# Design review: a nanobody against a cyclic-phosphate processing Receiver domain

The nanobody covers a mixed surface on its target, a cyclic-phosphate processing Receiver domain-containing protein. One helix presents leucines flanked by glutamates, nearby strands offer aliphatic side chains and exposed backbone, and loops and the C-terminal end supply arginines. All structures and binding changes described here come from computational modelling of the interface, not from measurement.

Target sequence: MINVYLDDIRPCPRGFVAARSAEECLLLLTECEVDILSLDYELGFGQPNGLAVVHGLIAANKYPKRIFVHSSSMLGRANMVRDLRAANPAGVEVHDGPMPPSVLREAAEERRDA

Starting nanobody: EVQLLESGGGEVQPGGSLRLSCAASGFTIDSSWMSWYRQAPGKQREWVSTILNEGSTLYAESVKGRFTISRDNAKNTLYLQMSSLRAEDTAVYYCAKLPAGGSIFDASSQAYWGQGTLVTVKP

In silico complex, binder last:
């Protein structure tokens, strides 16, 4: 499994692969088994936002094991969490907020480039 | 020191096949995410394919179904099997090692490149 960090600007945490757009993120989610997904909402001017990833997950009915939303956009974060929880995917953790230090440490110990 | 050396390029007819090789030294390719990129004349370098350290493979839409990325860990070598080649596949092909935390889709995220191998598909 891999861990995906969707953000157009912020540095990707250790143990994650960066996705810089909704399209890139959805490709990884489609083609790989994903453990942790951390979503931003705003992905640049004129670009689809993180809600497009949420809707893509729901449409495909294929989810990562754990979802975090690290966006500073209160409305964007609330919309993404609401739609994920309304879909209520079995066995999927949905967290309204960024990854805590323990999750970041867990992911960093699974480094892909040892 | 990390070194990457591409080979296997050449001239082919449309519909033809080639296998590119990338010999790596200074690191173990099965512990890294490895990619192929290409650069057509006058264009920016674009992502073609990636193999993850756990073995999952990803392809750009333009090559999906025609190209296959693979590796031989005993030879520490990355491969790109290209088939059904088209004129638009003409480019210099590069292999690359992704640094930790980089984006596989963005050439500017790559830390190490080979010198490239030219593939020419005749019109």
């Amino acid at each position: 499994m891999i861990n995906v960090y969707l953000d157009d600007i912020r540095p990707c945490p250790r143990g994650f692969v960066a996705a810089r757009s909704a399209e890139e993120c959805l490709l990884l989610l489609t083609e790989c088994e994903v453990d942790i997904l951390s979503l931003d909402y705003e992905l640049g001017f004129g670009q689809p936002n993180g809600l497009a990833v949420v809707h893509g997950l729901i449409a495909a009915n294929k989810y990562p094991k754990r979802i975090f939303v690290h966006s500073s956009s209160m409305l964007g974060r609330a919309n993404m969490v609401r739609d994920l929880r309304a879909a209520n995917p079995a066995g999927v953790e949905v967290h309204d907020g960024p990854m805590p230090p323990s999750v970041l440490r867990e992911a960093a110990e699974e480094r892909r480039d040892a | 020191e990390v070194q990457l050396l591409e080979s296997g390029g050449g001239e082919v007819q449309p519909g033809g096949s080639l296998r590119l090789s990338c010999a790596a030294s200074g690191f173990t390719i099965d512990s890294s995410w490895m990619s192929w990129y290409r650069q057509a004349p006058g264009k920016q370098r674009e992502w073609v394919s990636t193999i993850l350290n756990e073995g999952s493979t990803l392809y750009a839409e333009s090559v999906k179904g025609r190209f296959t990325i693979s590796r031989d860990n005993a030879k520490n070598t990355l491969y790109l099997q290209m088939s059904s080649l088209r004129a638009e596949d003409t480019a210099v092909y590069y292999c690359a090692k992704l640094p930790a935390g980089g984006s596989i889709f963005d050439a500017s995220s790559q830390a190490y490149w080979g010198q490239g191998t030219l593939v020419t598909v005749k019109p």

In the starting model, the binder's Phe105 (CDR3), Leu58 (CDR2) and Trp47 (framework) cover the helix around target Leu27 and Leu28, while framework Lys64 pairs with target Glu31. Along the strands, binder Trp33 meets target Val17, binder Leu52 meets target Ile2, and binder Gly102 and Ser103 engage target Ala18.

Each variant is built on the incumbent, the best design so far, and compared with it. Swapped residues always belong to the binder.

## Ser31→Arg + Pro99→Trp

Two large side chains replace Ser31 in CDR1, which brushes target Asp113 and Ala114, and Pro99 in CDR3, which has no stable contact. Under these swaps, the interface is predicted to become neither stronger nor weaker, and the starting design stays.

Arg31 forms a salt bridge with target Asp113 but also sits near target Arg111. Backbone hydrogen bonds link Trp99 to target Arg112 and binder Lys97 to target Ala114. Repulsion between the arginines may offset these additions.

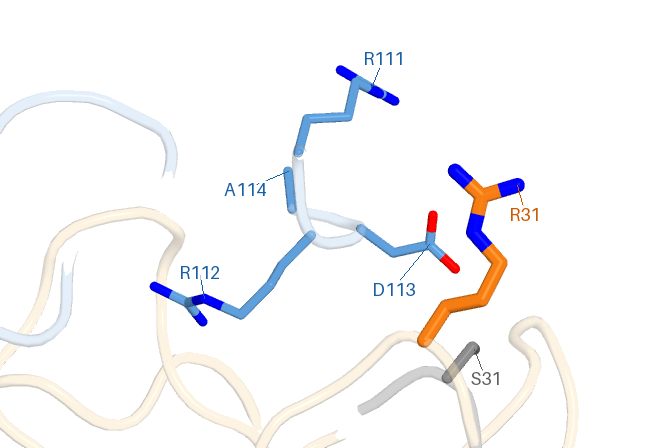
Ser31→Arg beside target Arg111, Arg112, Asp113 and Ala114, with the old side chain gray, the new one orange and target residues blue. The close-ups each come from a single predicted structure, whose polar contacts are dashed; the text goes by what most predictions agree on, which may be fewer bonds.

## Ser32→Thr + Leu58→Ile

Both swaps introduce β-branched side chains. Ser32 in CDR1 has no regular partner, while Leu58 rests against target Leu28, Glu31 and Cys32. For this binder, the pair is expected to hinder binding, and it is dropped.

The model gives no reliable placement for the variant. Isoleucine branches closer to the backbone than leucine and may fit the helix less well, though Thr32 could also contribute.

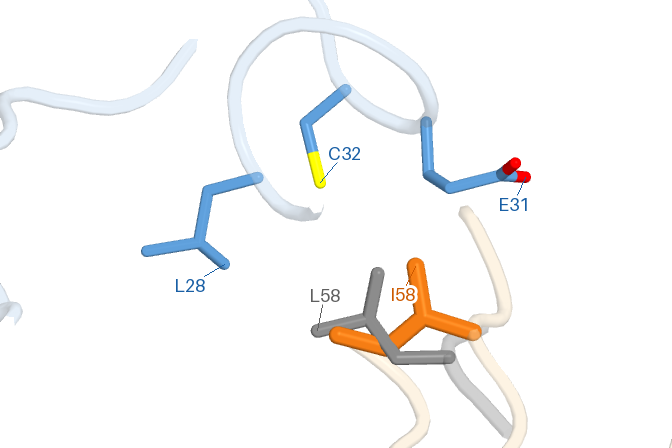
Leu58→Ile with target Leu28, Glu31 and Cys32.

## Gly102→Met + Phe105→Arg

Methionine replaces Gly102, whose backbone hydrogen-bonds to that of target Ala18. Arginine replaces Phe105, which lies across target Glu24, Leu27 and Leu28. For this variant, the predicted affinity declines sharply.

No dependable pose emerges. A charged group is probably a poor substitute for an aromatic ring against two leucines, and a side chain at position 102 may obstruct the close approach of the backbones.

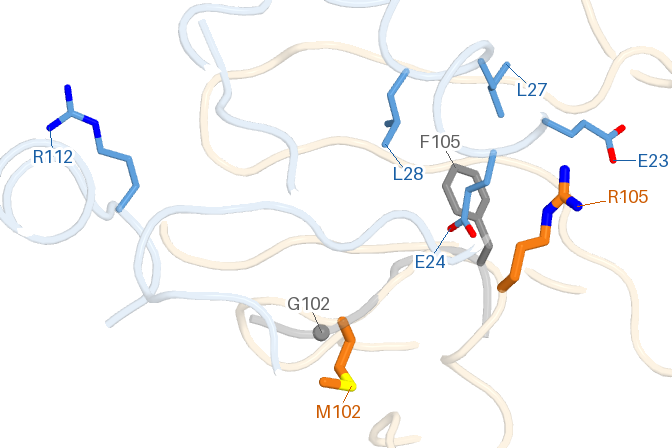
Gly102→Met + Phe105→Arg with target Glu24, Leu27, Leu28 and Arg112.

## Asn53→Pro + Leu58→Phe

These CDR2 swaps remove Asn53, which grazes target Arg112, and Leu58, which sits on target Leu28, Glu31 and Cys32. The variant's computed affinity is far lower than the incumbent's.

Its binding geometry is uncertain. Proline may distort the loop, and phenylalanine, although hydrophobic, may be too bulky for the space that leucine fills.

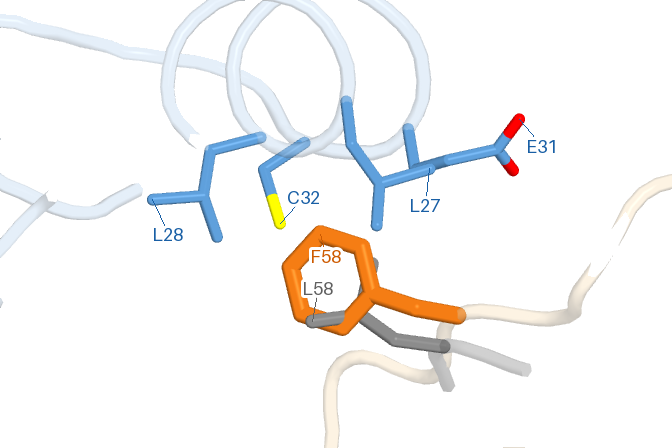
Leu58→Phe beside target Leu27, Leu28, Glu31 and Cys32.

## Leu52→Asp + Ser103→Asp

Aspartates replace Leu52, which contacts target Ile2, and Ser103, which contacts target Ala18. Carrying both, the binder is predicted to bind much worse than the incumbent.

The model cannot place it with confidence. Burying a carboxylate is costly, and one at position 103 could also be repelled by target Glu24. The effects of the two swaps cannot be separated here.

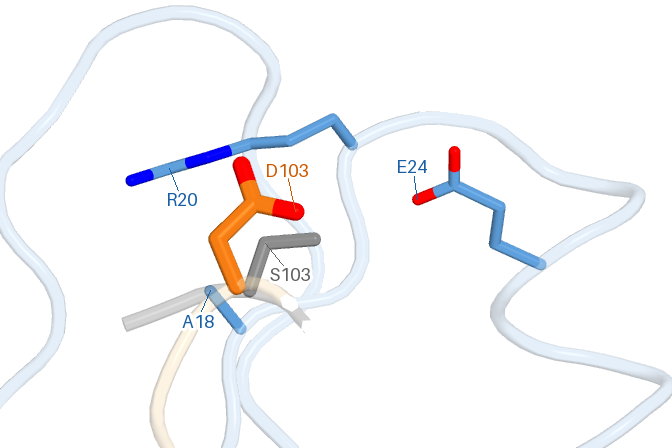
Ser103→Asp, overlaid on the earlier design's pose, with target Ala18, Arg20 and Glu24.

## Glu54→Asn + Pro99→Gly

Glu54 in CDR2, which only skims target Ile2, loses its charge, and Pro99, with no lasting contact, becomes glycine. In predicted binding, these swaps make the binder inferior to the incumbent.

There is no trustworthy pose, and the sparse original contacts do not explain the loss. Added flexibility in CDR3 is one possibility.

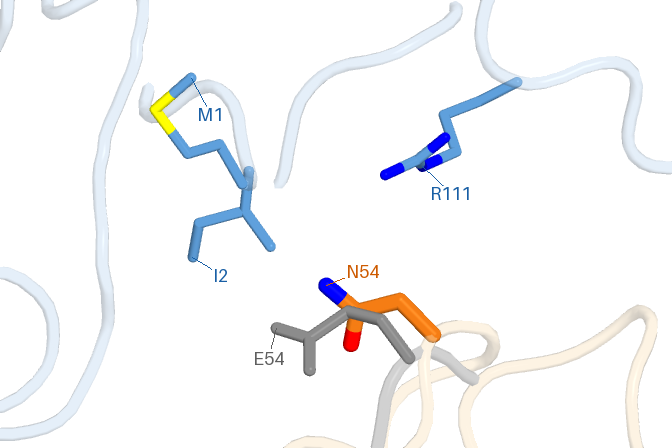
Glu54→Asn with target Met1, Ile2 and Arg111.

## Pro99→Arg + Ser109→Asp

Opposite charges enter CDR3 at two positions that have no consistent contact with the target. The modelled interface becomes stronger, and this variant is the new incumbent.

Asp109 forms a salt bridge with target Arg20, although Arg99 brings a like charge near the same residue. Binder Ser103 now also lies against that arginine, and binder Glu54 settles onto target Ile2. The gain may reflect the charge pair, a reseating of the loops, or both.

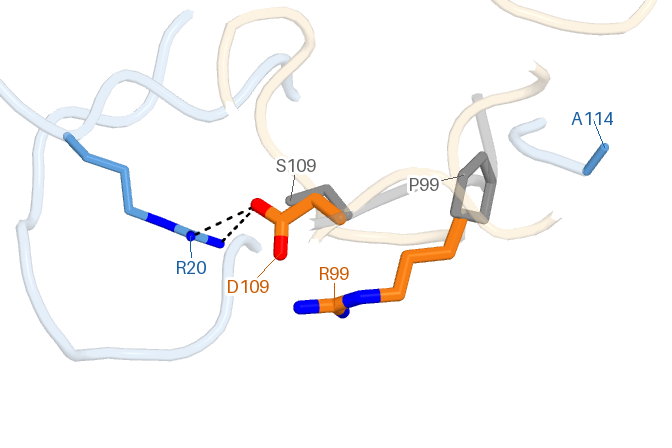
Pro99→Arg + Ser109→Asp with target Arg20 and Ala114.

## Gly102→Glu + Phe105→Arg

Charged residues replace Gly102, now in light contact with target Ala18 and Arg20, and Phe105, still on target Glu24, Leu27 and Leu28. The pair is predicted to hinder binding severely.

The complex is not reliably modelled. Both variants containing Arg105 fare very poorly, which suggests that the ring matters. Both also replace Gly102, however, so neither position can take the blame alone.

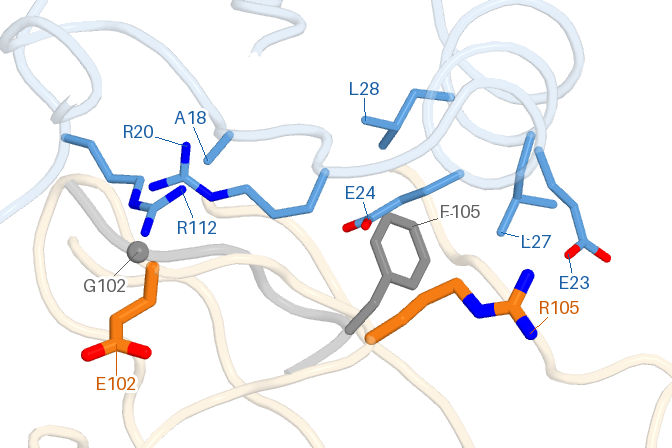
Gly102→Glu + Phe105→Arg with target Ala18, Arg20, Glu24, Leu27 and Leu28.

## Asn53→Asp + Glu54→Asn

These swaps shift a negative charge one place along CDR2. In the incumbent, Asn53 hydrogen-bonds to the backbone of target Arg112, and Glu54 leans on target Ile2. The computed affinity declines.

Asp53 only brushes target Arg111, and Asn54 scarcely reaches target Met1 and Ile2. Aspartate lacks the amide's hydrogen-bond donor and asparagine is shorter than glutamate, so the loop probably loosens with nothing gained in return.

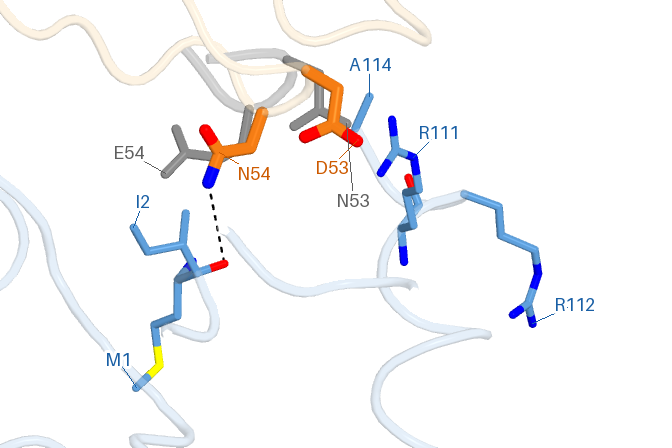
Asn53→Asp + Glu54→Asn with target Met1, Ile2, Arg111 and Arg112.

## Leu98→Arg + Ser103→Ile

Arginine replaces Leu98, a CDR3 residue with no stable partner. Isoleucine replaces Ser103, which fits against target Ala18 and Arg20 and hydrogen-bonds to the target's Ala18 backbone and Glu24. The variant's predicted affinity is much lower than the incumbent's.

No clear pose results. Isoleucine removes the hydroxyl and adds bulk at a close contact, a plausible cause, though Arg98 may share responsibility.

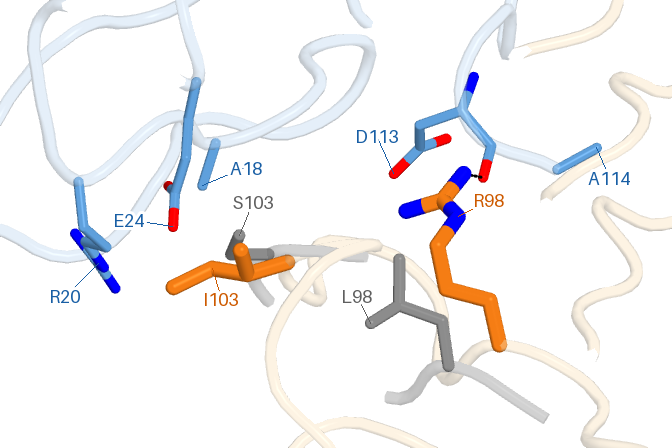
Leu98→Arg + Ser103→Ile with target Ala18, Arg20, Glu24 and Asp113.

## Trp33→Thr + Glu54→Ile

Threonine replaces Trp33 in CDR1, which covers target Val17 and Asp113, and isoleucine replaces Glu54 beside target Ile2. Carrying these swaps, the binder is expected to bind worse than the incumbent.

Ile54 lies against target Met1 and Ile2, but Thr33 makes only a glancing contact with target Ala114. The added packing in CDR2 apparently cannot make up for the missing indole.

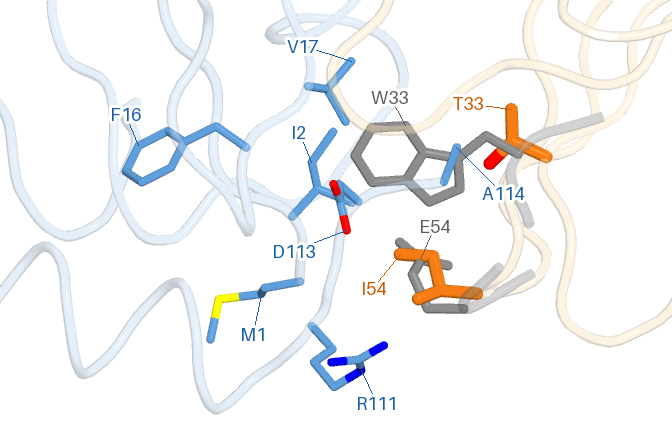
Trp33→Thr + Glu54→Ile with target Met1, Ile2, Val17 and Asp113.

## Lys97→Glu + Asp109→Leu

This variant reverses the charge of Lys97, which has no persistent contact, and replaces Asp109, the salt-bridge partner of target Arg20. In modelled binding, it is inferior to the incumbent.

Neither new residue engages the target. Binder Ser103 loses its contacts with target Arg20 and Glu24, and binder Asn53 its bond to target Arg112, although binder Trp33 gains target Arg111. The cost may come from this wider rearrangement as much as from the lost salt bridge.

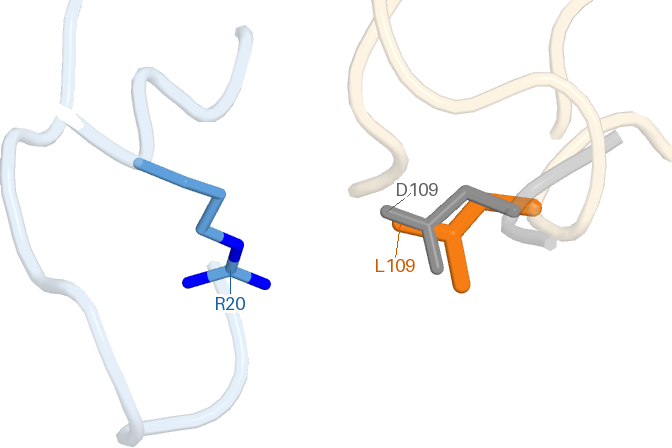
Asp109→Leu beside target Arg20.

## Leu58→Asp + Asp109→Trp

Aspartate replaces Leu58, which here spans target Leu27, Leu28, Glu31 and Cys32. Tryptophan replaces Asp109, which pairs with target Arg20. Under these swaps, the predicted interface becomes far weaker.

The variant has no well-defined placement. Asp58 would put a charge against leucines and beside a glutamate, a likely mismatch. Isoleucine, phenylalanine and aspartate at position 58 all accompany losses, though always with a second swap.

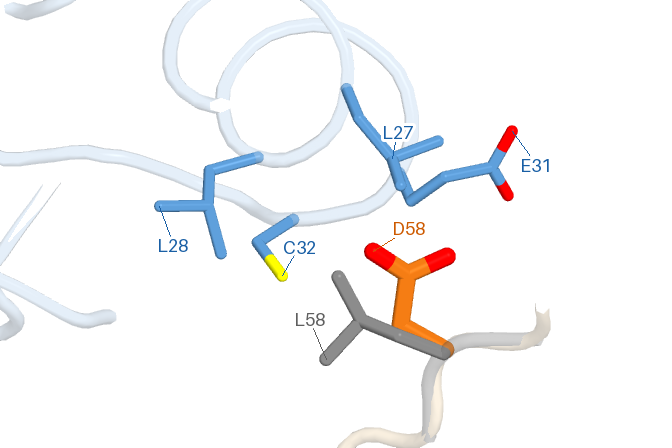
Leu58→Asp, overlaid on the earlier design's pose, with target Leu27, Leu28, Glu31 and Cys32.

## Trp33→Ile + Ser56→Val

Aliphatic residues replace Trp33, on target Val17 and Asp113, and Ser56 in CDR2, which grazes target Cys32. For this binder, the pair is computed to hinder binding.

Ile33 holds no stable contact, Val56 still only grazes the cysteine, and binder Glu54 slips off target Ile2. Together with the threonine variant, this suggests that position 33 needs reach as well as hydrophobicity.

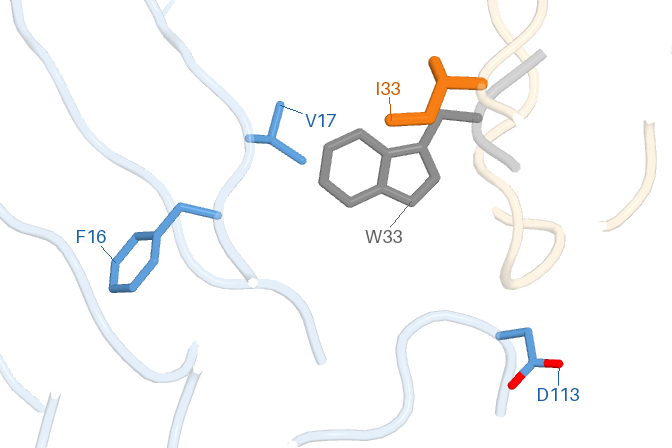
Trp33→Ile with target Phe16, Val17 and Asp113.

## Gly101→Gln + Ile104→Trp

Two CDR3 residues grow. Gly101 lightly contacts target Cys12, Ala18, Arg20 and Asp113, and Ile104 just reaches target Leu28. For this variant, the predicted affinity falls steeply.

Without a credible pose, the cause is unclear. The swaps flank binder Gly102 and Ser103, so added bulk at either site might displace that segment from the target strand.

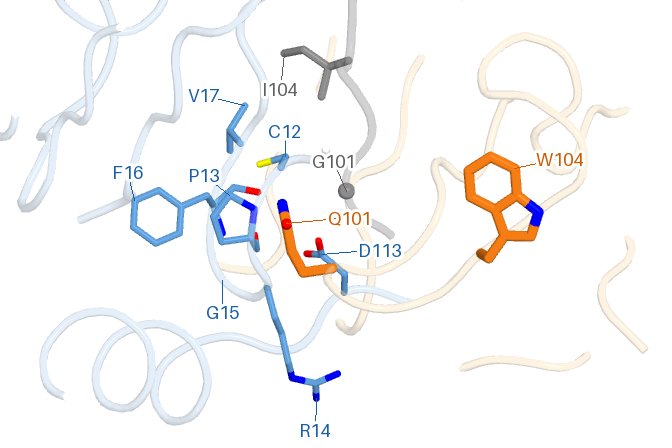
Gly101→Gln + Ile104→Trp, overlaid on the earlier design's pose, with target Cys12 through Val17 and Asp113.

## Leu98→Trp + Ala100→Met

Larger hydrophobic residues replace Leu98, which has no regular contact, and Ala100, which skims target Asp113. The variant's computed affinity is higher than the incumbent's, and both swaps are carried forward.

Trp98 reaches target Val17, Met100 lies along target Arg14, and binder Trp33 picks up target Ile2. Binder Asn53 and Glu54 give up their hydrogen bond and packing, respectively. Broader nonpolar coverage of the strands seems to outweigh those losses.

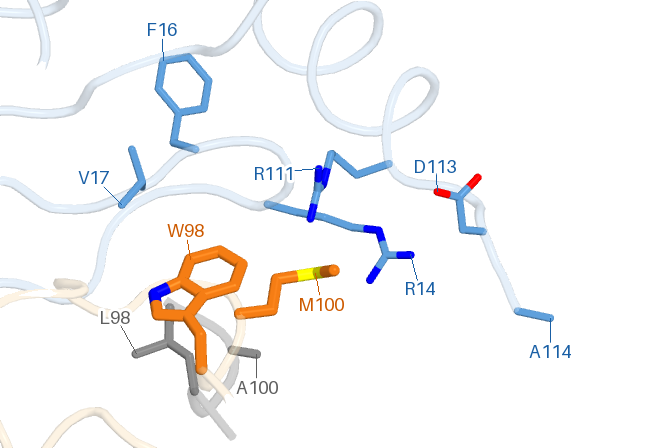
Leu98→Trp + Ala100→Met with target Arg14, Val17, Arg111 and Asp113.

## Met100→Ser + Gly101→Tyr

Serine replaces Met100, which rests on target Arg14, and tyrosine replaces Gly101, which brushes target Cys12, Phe16, Ala18 and Arg20. Carrying these swaps, the binder is predicted to bind better and becomes the incumbent.

The contacts do not account for this. Neither new residue touches the target consistently, binder Ser103 loses its hydrogen bond to target Glu24, and binder Asp109 loses its salt bridge to target Arg20. A change in the loop's preferred shape is possible.

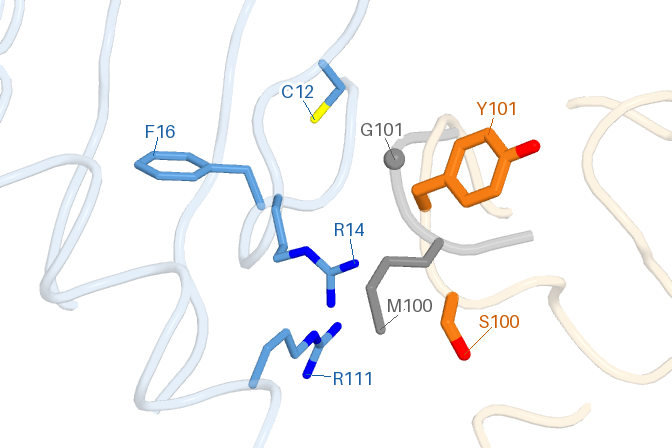
Met100→Ser + Gly101→Tyr with target Cys12, Arg14, Phe16 and Arg111.

## Asp30→Ser + Tyr101→Gly

Asp30 in CDR1 becomes serine and Tyr101 returns to glycine. Neither outgoing residue has a stable contact. In predicted binding, the variant is on par with the incumbent, which stays.

Ser30 remains unengaged, and Gly101 skims target Cys12, Phe16 and Ala18. Binder Asp109 regains its salt bridge with target Arg20, and binder Asp106 is no longer close to target Glu24. These seemingly favorable charge changes bring no net gain, so they may count for little.

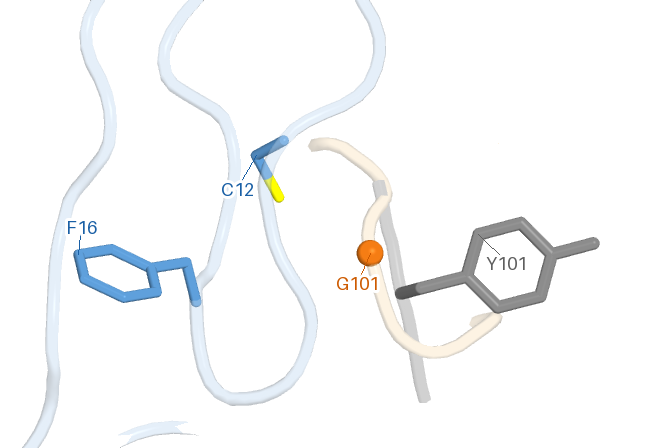
Tyr101→Gly with target Cys12 and Phe16.

## Leu52→Ser + Tyr101→Gly

The unengaged Tyr101 again becomes glycine, while serine replaces Leu52, which sits against target Ile2. The modelled interface becomes neither stronger nor weaker, and the incumbent is kept.

Ser52 loses touch with the target, but Gly101 forms a backbone-to-backbone hydrogen bond with target Cys12. Binder Trp33 reaches target Leu28, and binder Glu54 and Ser103 hydrogen-bond to the target's Met1 backbone and Glu24, respectively. The leucine's contact appears either modest in value or replaceable.

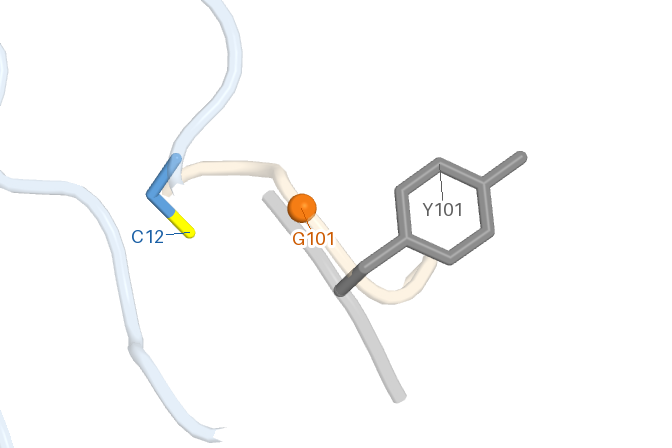
Tyr101→Gly beside target Cys12.

## The final design

The best design overall is the Met100→Ser + Gly101→Tyr variant: EVQLLESGGGEVQPGGSLRLSCAASGFTIDSSWMSWYRQAPGKQREWVSTILNEGSTLYAESVKGRFTISRDNAKNTLYLQMSSLRAEDTAVYYCAKWRSYGSIFDASDQAYWGQGTLVTVKP

Relative to the start, it carries Leu98→Trp + Pro99→Arg + Ala100→Ser + Gly101→Tyr + Ser109→Asp, all in CDR3. Its predicted binding is far better, and its interface is modelled with confidence. Of the new residues, only Trp98 holds steady contacts, with target Val17 and Arg111.

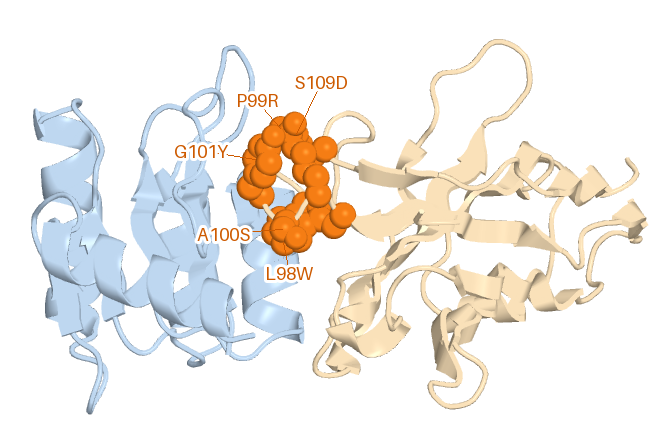
The whole final complex, with the target pale blue, the binder pale orange and side chains that differ from the start as orange spheres.

## What this target wants from a binder

The predictions favor well-fitted hydrophobic cover on two patches, though the swaps come in pairs and every single-position preference is an inference. On the helix around target Leu27 and Leu28, the binder supplies an aromatic Phe105, a leucine at 58 and Trp47, which no variant tests. Over target Ile2, Val17 and Arg111, the predictions favor large aromatics at binder positions 33 and 98. Beside target Ala18, they favor small residues: binder Gly102 for backbone pairing and Ser103 for a close fit.

There appears to be more latitude at binder position 101, which accepts glycine or tyrosine, and at 52, which accepts serine in the pairing tested. Peripheral salt bridges do not reliably track predicted affinity.

The modelling argues against placing charges at binder positions 58, 102, 103 or 105, adding bulk across 102 to 104, reshaping Leu58, or shrinking Trp33.